The target is a DUF4252 domain-containing protein from Polaribacter, or possibly one domain of it.

Target sequence: MKNIRLVLVLLFLGLNAYSQDRGKKENLFEMQKVKVIIDIDKNVFTNVYANMYVSKKPNALVVALFLPISYNQQKLKLDALFVSKKMKIKGEKMIRGKKVLFMKGTINKEGIDFIKEVYYLKYNKKTSIELTIMLDINADAKYKKMINEIVYSVIEKN

Starting binder sequence: MEEMLEALAIAAGFVNAAFPKPERRLLILLLLQGYIESMPEEKREEFYEIFEELLEEFMEEMEEEE

Predicted structure:
Amino acid sequence: MKNIRLVLVLLFLGLNAYSQDRGKKENLFEMQKVKVIIDIDKNVFTNVYANMYVSKKPNALVVALFLPISYNQQKLKLDALFVSKKMKIKGEKMIRGKKVLFMKGTINKEGIDFIKEVYYLKYNKKTSIELTIMLDINADAKYKKMINEIVYSVIEKN
Amino acid sequence: MEEMLEALAIAAGFVNAAFPKPERRLLILLLLQGYIESMPEEKREEFYEIFEELLEEFMEEMEEEE
Repeated sequence: MKNIRLVLVLLFLGLNAYSQDRGKKENLFEMQKVKVIIDIDKNVFTNVYANMYVSKKPNALVVALFLPISYNQQKLKLDALFVSKKMKIKGEKMIRGKKVLFMKGTINKEGIDFIKEVYYLKYNKKTSIELTIMLDINADAKYKKMINEIVYSVIEKN
Repeated sequence: MEEMLEALAIAAGFVNAAFPKPERRLLILLLLQGYIESMPEEKREEFYEIFEELLEEFMEEMEEEE
């Protein structure tokens, strides 16, 4: 019974996404099958599919998306992304010898406040990686440190 | 199986809450694919048959003029 309800929810949401514009989304979908190199503790996070990871304890999400947009194009769009994603802090900085764009803020999900961080890093001339982090704002400090190490690993190794 | 379904449900909740519509649609399709790939091949064939029927009915309803 739980399987049927989950399938129905996913089908409903997928059908809405599928019915709008299929052509370019098929190429984008296939891009996500490329695995990022990521140092993530699999005793804490479950890899759901592609580069999507979740944890129940701590309550957290890590998602990497490959986007057919260069780093420089992401930089030009950063102000618009900052507003549309309702972030609070944005900038560009060096991490482990690589330039990254970042945005940081908070979001409420079902009454719980989460730290939300978004990073953009160059993958190649025409492709960037969007790394999104969400972590329960009240999570133990060790998990905030763990999240930082995950982020650094993606930036350093991709 | 139950642990993976719980993870999928948690991920869907995050995606619905935290991503703008274009990214949300991509991520939900990825979650659906993850669910499909978590099942045995025989059940996959059953799922696709049911899904194909539901999709056809849904597409017919989407074609109605209003």

Every structure and binding effect described here is computed, not measured.

Problem: The starting binder is the first incumbent, or best design so far. Its second helix places Leu29 against target Gly14 and Phe29, and Tyr35 against target Val7. Is Leu29Lys/Tyr35Phe likely to hurt the interaction?

Solution: No, predicted binding stays about the same. Lys29 keeps only the Phe29 contact, while Phe35 adds target Leu6 and Leu10. A small loss and a small gain may cancel.

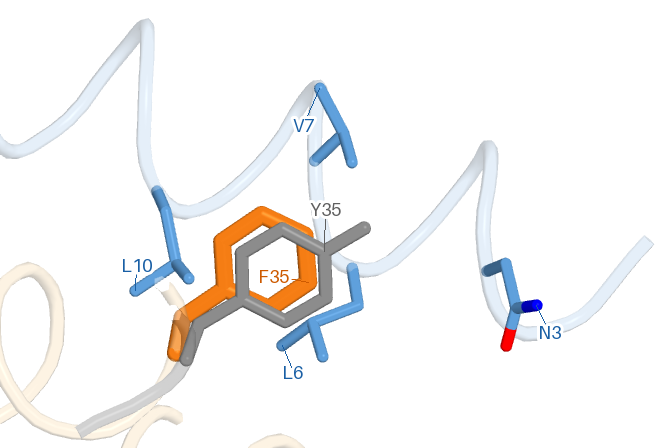
Tyr35Phe near target Asn3, Leu6, Val7 and Leu10, with the old side chain gray, the new one orange and target residues blue. Only one of the repeated predictions is pictured each time, with dashes for its possible hydrogen bonds; only those that persist from model to model count as bonds in the text.

Problem: Binder Leu8, in the first helix, rests on target Val48, and Phe47, in the third, grazes target Val7 and Leu11. How does Leu8Ile/Phe47Tyr compare with the incumbent?

Solution: Its predicted affinity is a close match. Ile8 still meets Val48, and Tyr47 makes no lasting contact, which probably costs little at so peripheral a position.

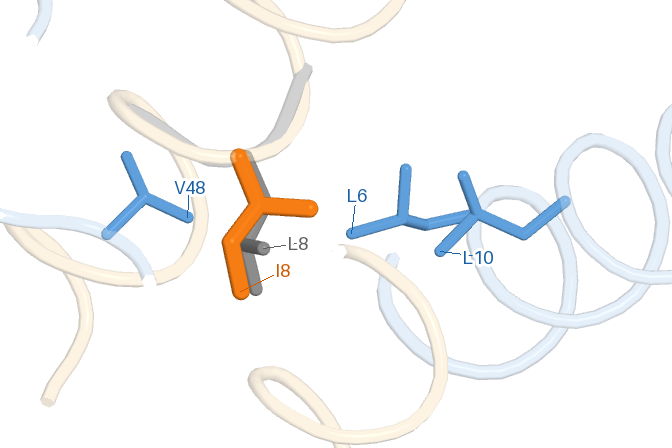
Leu8Ile near target Leu6, Leu10 and Val48.

Problem: In the binder's first helix, Met4 touches target Val48 and Glu6 forms a salt bridge with target Lys56. Is Met4Leu/Glu6Asp predicted to bind more strongly?

Solution: No, about as well. Leu4 only brushes target Asn47 and Val48, but the shorter Asp6 keeps the salt bridge, so either acid seems to serve.

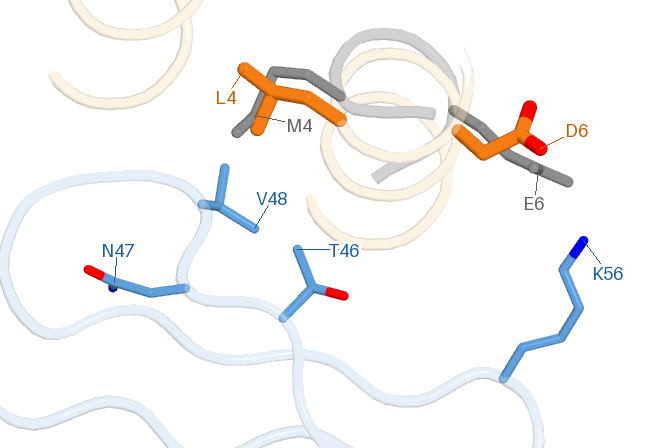
Met4Leu/Glu6Asp near target Thr46, Asn47, Val48 and Lys56.

Problem: Binder Gly13 skims target Lys109, while Arg25 contacts target Ala17 and hydrogen-bonds to Gln20. Would Gly13Ser/Arg25Leu be expected to weaken binding?

Solution: No, it probably changes little. The binder shifts, Leu25 loses steady contact, and Ser13 hydrogen-bonds to target Lys109 and Glu110. Either the new bonds compensate or the arginine contributes little.

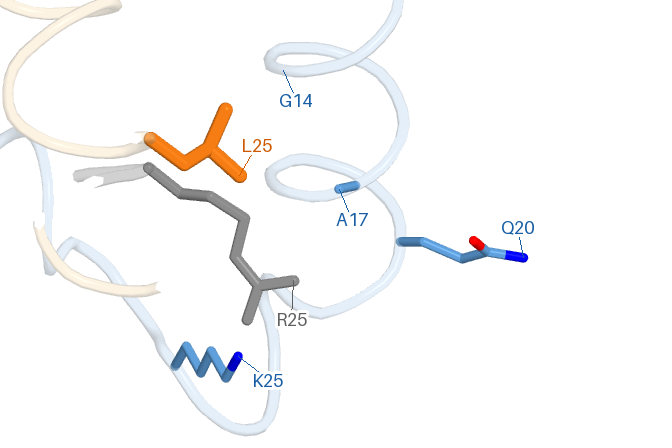
Arg25Leu near target Gly14, Ala17, Gln20 and Lys25.

Problem: Binder Leu5 lies against target Asn3 and Leu6. Phe19, in the loop after the first helix, covers Leu61, Val63 and Thr132 on the target's strands. How does Leu5Ala/Phe19Met compare?

Solution: It falls short in predicted affinity, and no reliable bound structure emerges. Shrinking the leucine or exchanging a flat ring for a flexible chain could each weaken hydrophobic packing.

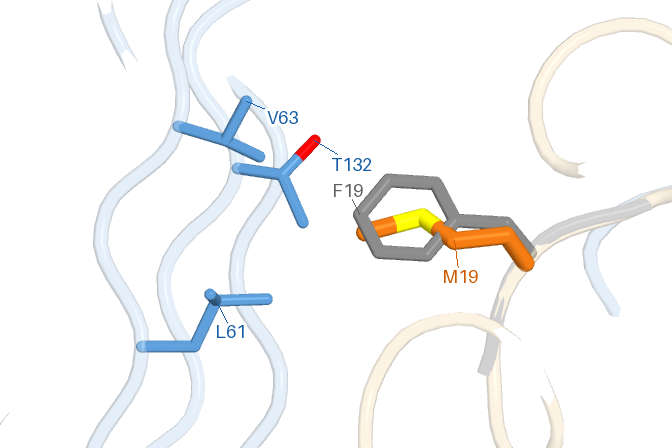
Phe19Met near target Leu61, Val63 and Thr132.

Problem: Binder Glu23 touches target Leu65 and pairs with Lys85, although it also lies near the like-charged Glu130. Leu8 meets target Val48, Arg25 meets Ala17 and Gln20, and Met62 grazes Ser19. Is Leu8Phe/Glu23Leu/Arg25Leu/Met62Glu a stronger binder?

Solution: No, it is predicted to be weaker. The binder moves, Phe8 and Leu23 keep the Val48 and Leu65 contacts, and positions 25 and 62 have no steady partner. Since Arg25Leu was tolerated earlier, the lost Lys85 salt bridge is a plausible cause, though it is not tested alone.

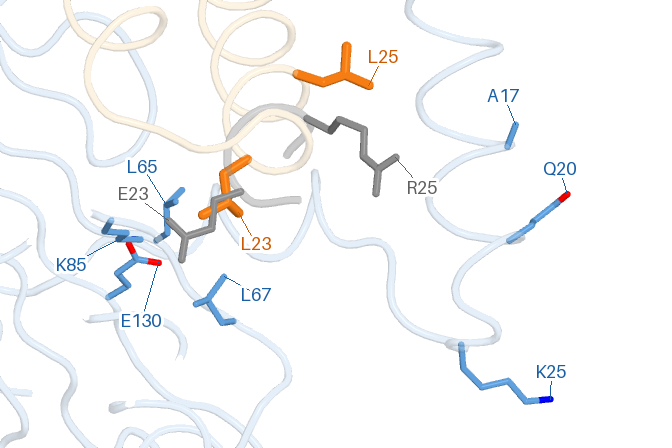
Glu23Leu/Arg25Leu near target Ala17, Gln20, Lys25, Leu65, Lys85 and Glu130.

Problem: Binder Ala7 sits against target Thr46, and Leu27, in the second helix, against target Met52 and Leu65. Is Ala7Ile/Leu27Ile likely to hurt?

Solution: Yes, predicted binding weakens. In a shifted arrangement, Ile7 reaches target Val54, binder Ile10 loses it, and Ile27 loses Met52. Isoleucine branches close to the backbone and may fit poorly at either site.

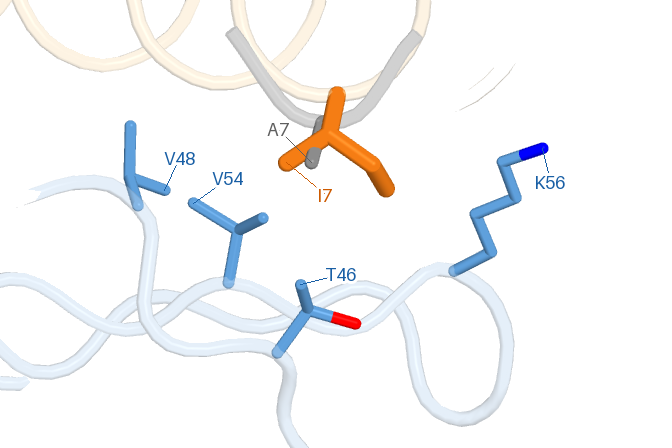
Ala7Ile near target Thr46, Val48, Val54 and Lys56.

Problem: Along the binder's first helix, Ile10 contacts target Val54 and Lys56, and Ala17 contacts target Lys109. How does Ile10Val/Ala17Leu measure up?

Solution: Its computed affinity is lower. Val10 hardly reaches Val54. Leu17 adds target Ile107 and Met134, but binder Phe14 loses Lys109. The added bulk may disturb its neighbor, or simply fail to repay the packing lost at position 10.

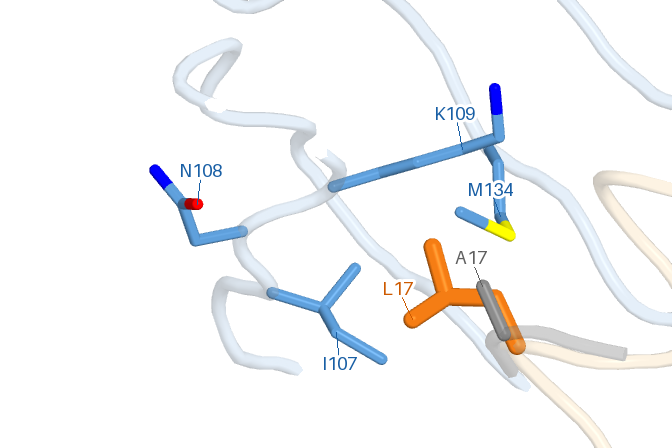
Ala17Leu near target Ile107, Asn108, Lys109 and Met134.

Problem: Binder Leu8 rests on target Val48, and Phe19 on target Leu61, Val63 and Thr132. Does Leu8Phe/Phe19Tyr bind more tightly?

Solution: No, it is predicted to bind about as well. Phe8 only skims Val48, and binder Ala18 loses target Met134. Tyr19 gives up Leu61 but stays on Val63 and hydrogen-bonds to Thr132, suggesting that either aromatic ring suits this site.

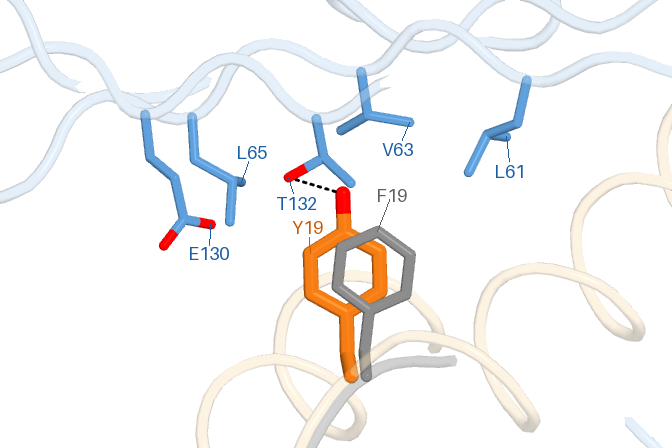
Phe19Tyr near target Leu61, Val63, Leu65, Glu130 and Thr132.

Problem: Binder Glu23 pairs with target Lys85, and Leu26 nestles against target Leu28, Phe29 and Gln32. Leu32 grazes target Leu10 and Leu11, while Leu55 touches Leu15 and Tyr18. Is Glu23Asp/Leu26Arg/Leu32Asp/Leu55Phe likely to hurt?

Solution: Yes, predicted binding is far worse, with no trustworthy placement of the binder. Charges at positions 26 and 32 would face largely nonpolar surfaces, a likely penalty, though the other substitutions may contribute.

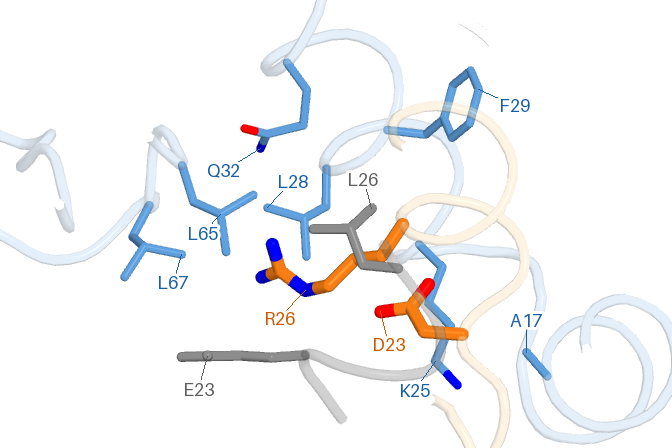
Leu26Arg/Glu23Asp, overlaid on the earlier design's pose, near target Lys25, Leu28, Phe29, Gln32 and Leu65.

Problem: Neither binder Met1, at the chain's start, nor Met59, in the third helix, holds a steady target contact. How does Met1Asn/Met59Asp compare with the incumbent?

Solution: It outperforms it in predicted affinity and becomes the incumbent. Neither new residue engages the target, but binder Leu26 gains target Leu65, and Tyr35 hydrogen-bonds to the backbone of target Asn3. Contacts at the substituted sites do not explain the gain.

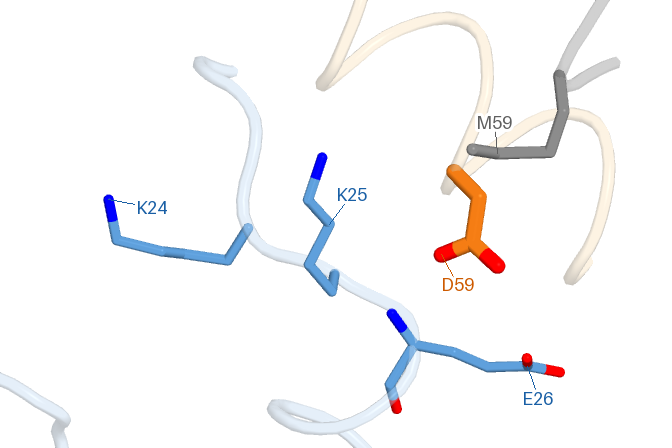
Met59Asp near target Lys24, Lys25 and Glu26, with the old binder overlaid on the new pose.

Problem: Binder Met4 touches target Val48, Ala7 touches Thr46, and Glu65 grazes Ser19. Arg25 now contacts target Ala17 and Tyr18 and pairs with Asp21. Is Met4Ile/Ala7Asn/Arg25Asp/Glu65Ala a stronger binder?

Solution: Yes, it is predicted to be stronger and is carried forward. Asn7 meets target Val54, Asp25 pairs with target Lys25, and Ile4 and Ala65 have no lasting partner. Binder Ala11 gains Val48 and Glu37 hydrogen-bonds to Tyr49, while the previous variant's new contacts and Leu30's hold on Met52 disappear. An acid may suit the lysine-bearing stretch of the target, but no single substitution can take the credit.

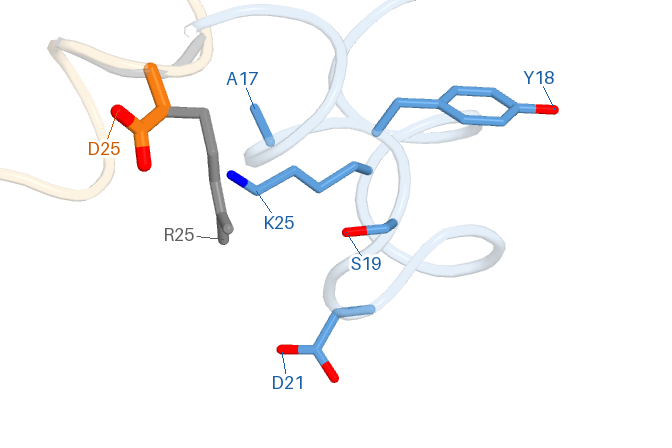
Arg25Asp near target Ala17, Tyr18, Asp21 and Lys25.

Problem: Binder Phe14 sits among target Asn59, Ala60, Leu61, Lys109, Phe114 and Met134. Asp25 pairs with target Lys25, Leu30 contacts Phe29, Gln32 and Tyr49, and Leu54 has no steady partner. Is Phe14Ile/Asp25Tyr/Leu30Tyr/Leu54Trp likely to hurt?

Solution: Yes, predicted binding drops sharply, and the complex cannot be modelled with confidence. Isoleucine probably underfills the Phe14 pocket, although the lost acid or crowding by the new rings could also matter.

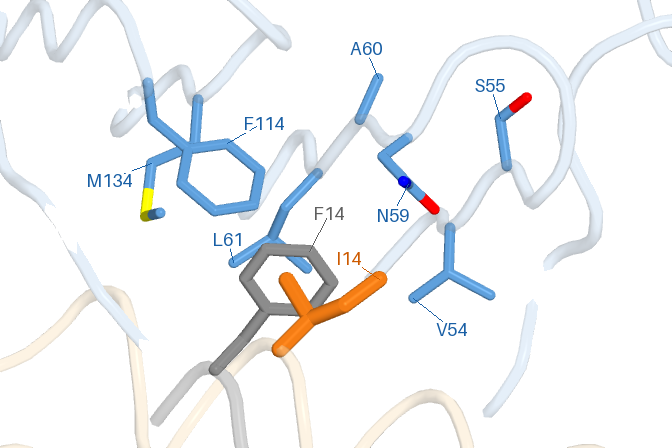
Phe14Ile near target Asn59, Ala60, Leu61, Phe114 and Met134.

Problem: Binder Gln33 lies against target Phe29 and Tyr49, while Met62 makes no lasting contact. How does Gln33Glu/Met62Tyr compare?

Solution: Its predicted affinity is higher, and it takes over as incumbent. Glu33 keeps both contacts, adding a salt bridge to target Lys33 and a hydrogen bond to Tyr49. The pose changes, with binder Tyr62 and Phe58 meeting target Leu28, and Phe51 and Leu55 meeting Phe29. Both the charge pair and the third helix's new packing plausibly help.

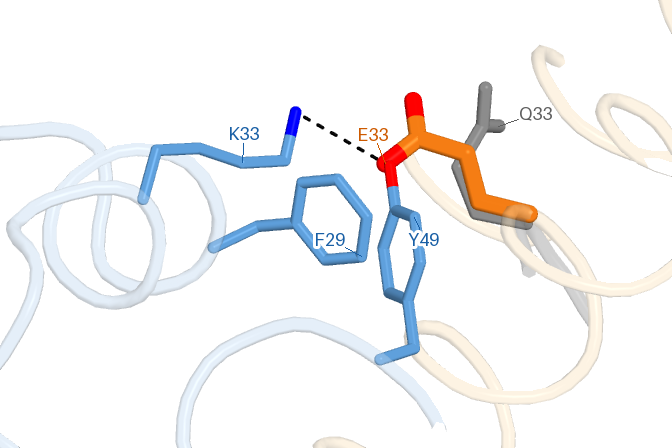
Gln33Glu near target Phe29, Lys33 and Tyr49.

Problem: Binder Leu27 contacts target Met52, Val63 and Leu65, and Leu31 also touches Met52. Is Leu27Gln/Leu31Tyr a stronger binder?

Solution: No, it is predicted to be much weaker. The binder shifts, and both new residues turn to target Tyr49, Gln27 by a hydrogen bond, while binder Glu37 loses that partner. The polar contact probably cannot replace leucines covering a hydrophobic patch.

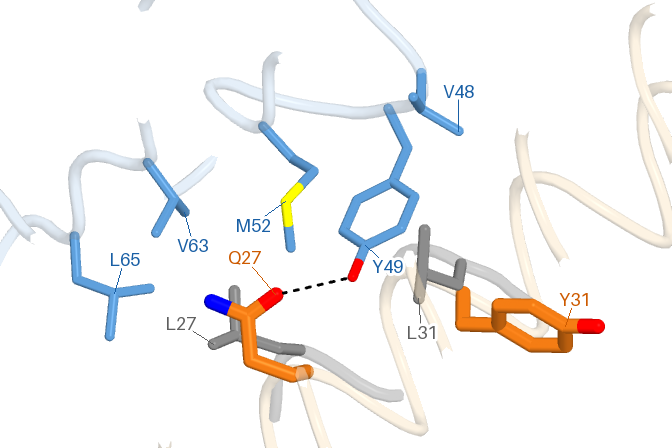
Leu27Gln/Leu31Tyr near target Val48, Tyr49, Met52, Val63 and Leu65.

Problem: In the binder's loop, Phe19 covers target Val63 and Thr132, and Pro20 touches Lys85. Glu37 hydrogen-bonds to target Tyr49, and Glu60 grazes Gln20. Is Phe19Asn/Pro20Val/Glu37Leu/Glu60Arg likely to hurt?

Solution: Yes, the predicted loss is large. In the altered pose, Asn19 merely brushes target Lys109, and the other new residues lack steady contacts. Binder Glu23 loses its Lys85 salt bridge and Leu27 loses Val63. Removing the aromatic ring and rigid proline may unseat the loop, alongside the lost Tyr49 bond.

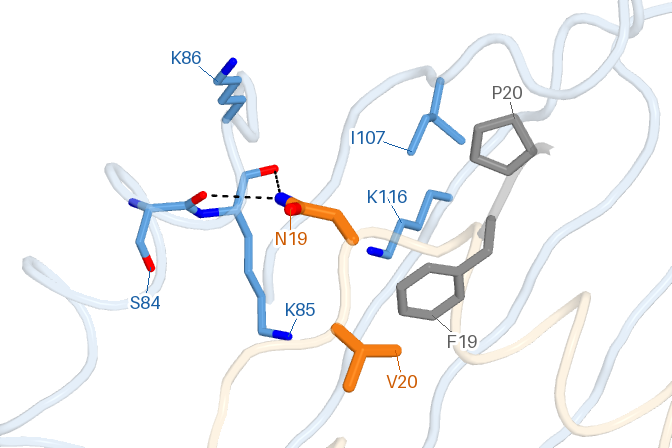
Phe19Asn/Pro20Val near target Lys85, Ile107 and Lys116, with the old binder overlaid on the new pose.

The best design overall carries Met1Asn/Met4Ile/Ala7Asn/Arg25Asp/Gln33Glu/Met59Asp/Met62Tyr/Glu65Ala. It is predicted to bind far better than the start, with a confidently modelled interface.

Final binder sequence: NEEILENLAIAAGFVNAAFPKPERDLLILLLLEGYIESMPEEKREEFYEIFEELLEEFDEEYEEAE

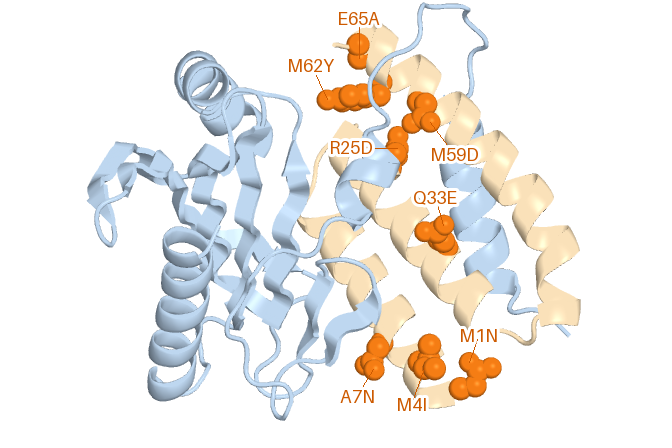
The whole final complex, with the target pale blue, the binder pale orange and side chains that differ from the start as orange spheres.

The predictions favor a hydrophobic core with acidic residues around it, though substitutions always came in groups, so individual roles are inferred. On the target's strands, they favor binder Phe14 in the pocket by Leu61, Phe114 and Met134, an aromatic residue at 19 over Val63 and Thr132, Ile10 on Val54, and leucines at 27 and 31 on Met52. Against target Leu28 and Phe29, they favor binder Leu26 and Leu30, supported by Phe51, Leu55, Phe58 and Tyr62.

The favored polar pairings are an acid at binder position 6 with target Lys56, Glu23 with Lys85, Glu33 with Lys33 and Tyr49, and Glu37 with Tyr49. Asp25 is retained, but its salt bridge is absent from the final model. Binder positions 4, 8 and 25 appear fairly tolerant. The predictions argue against shrinking Phe14, removing the ring at 19, putting polar or charged groups in place of the core leucines, and giving up the Lys85 salt bridge.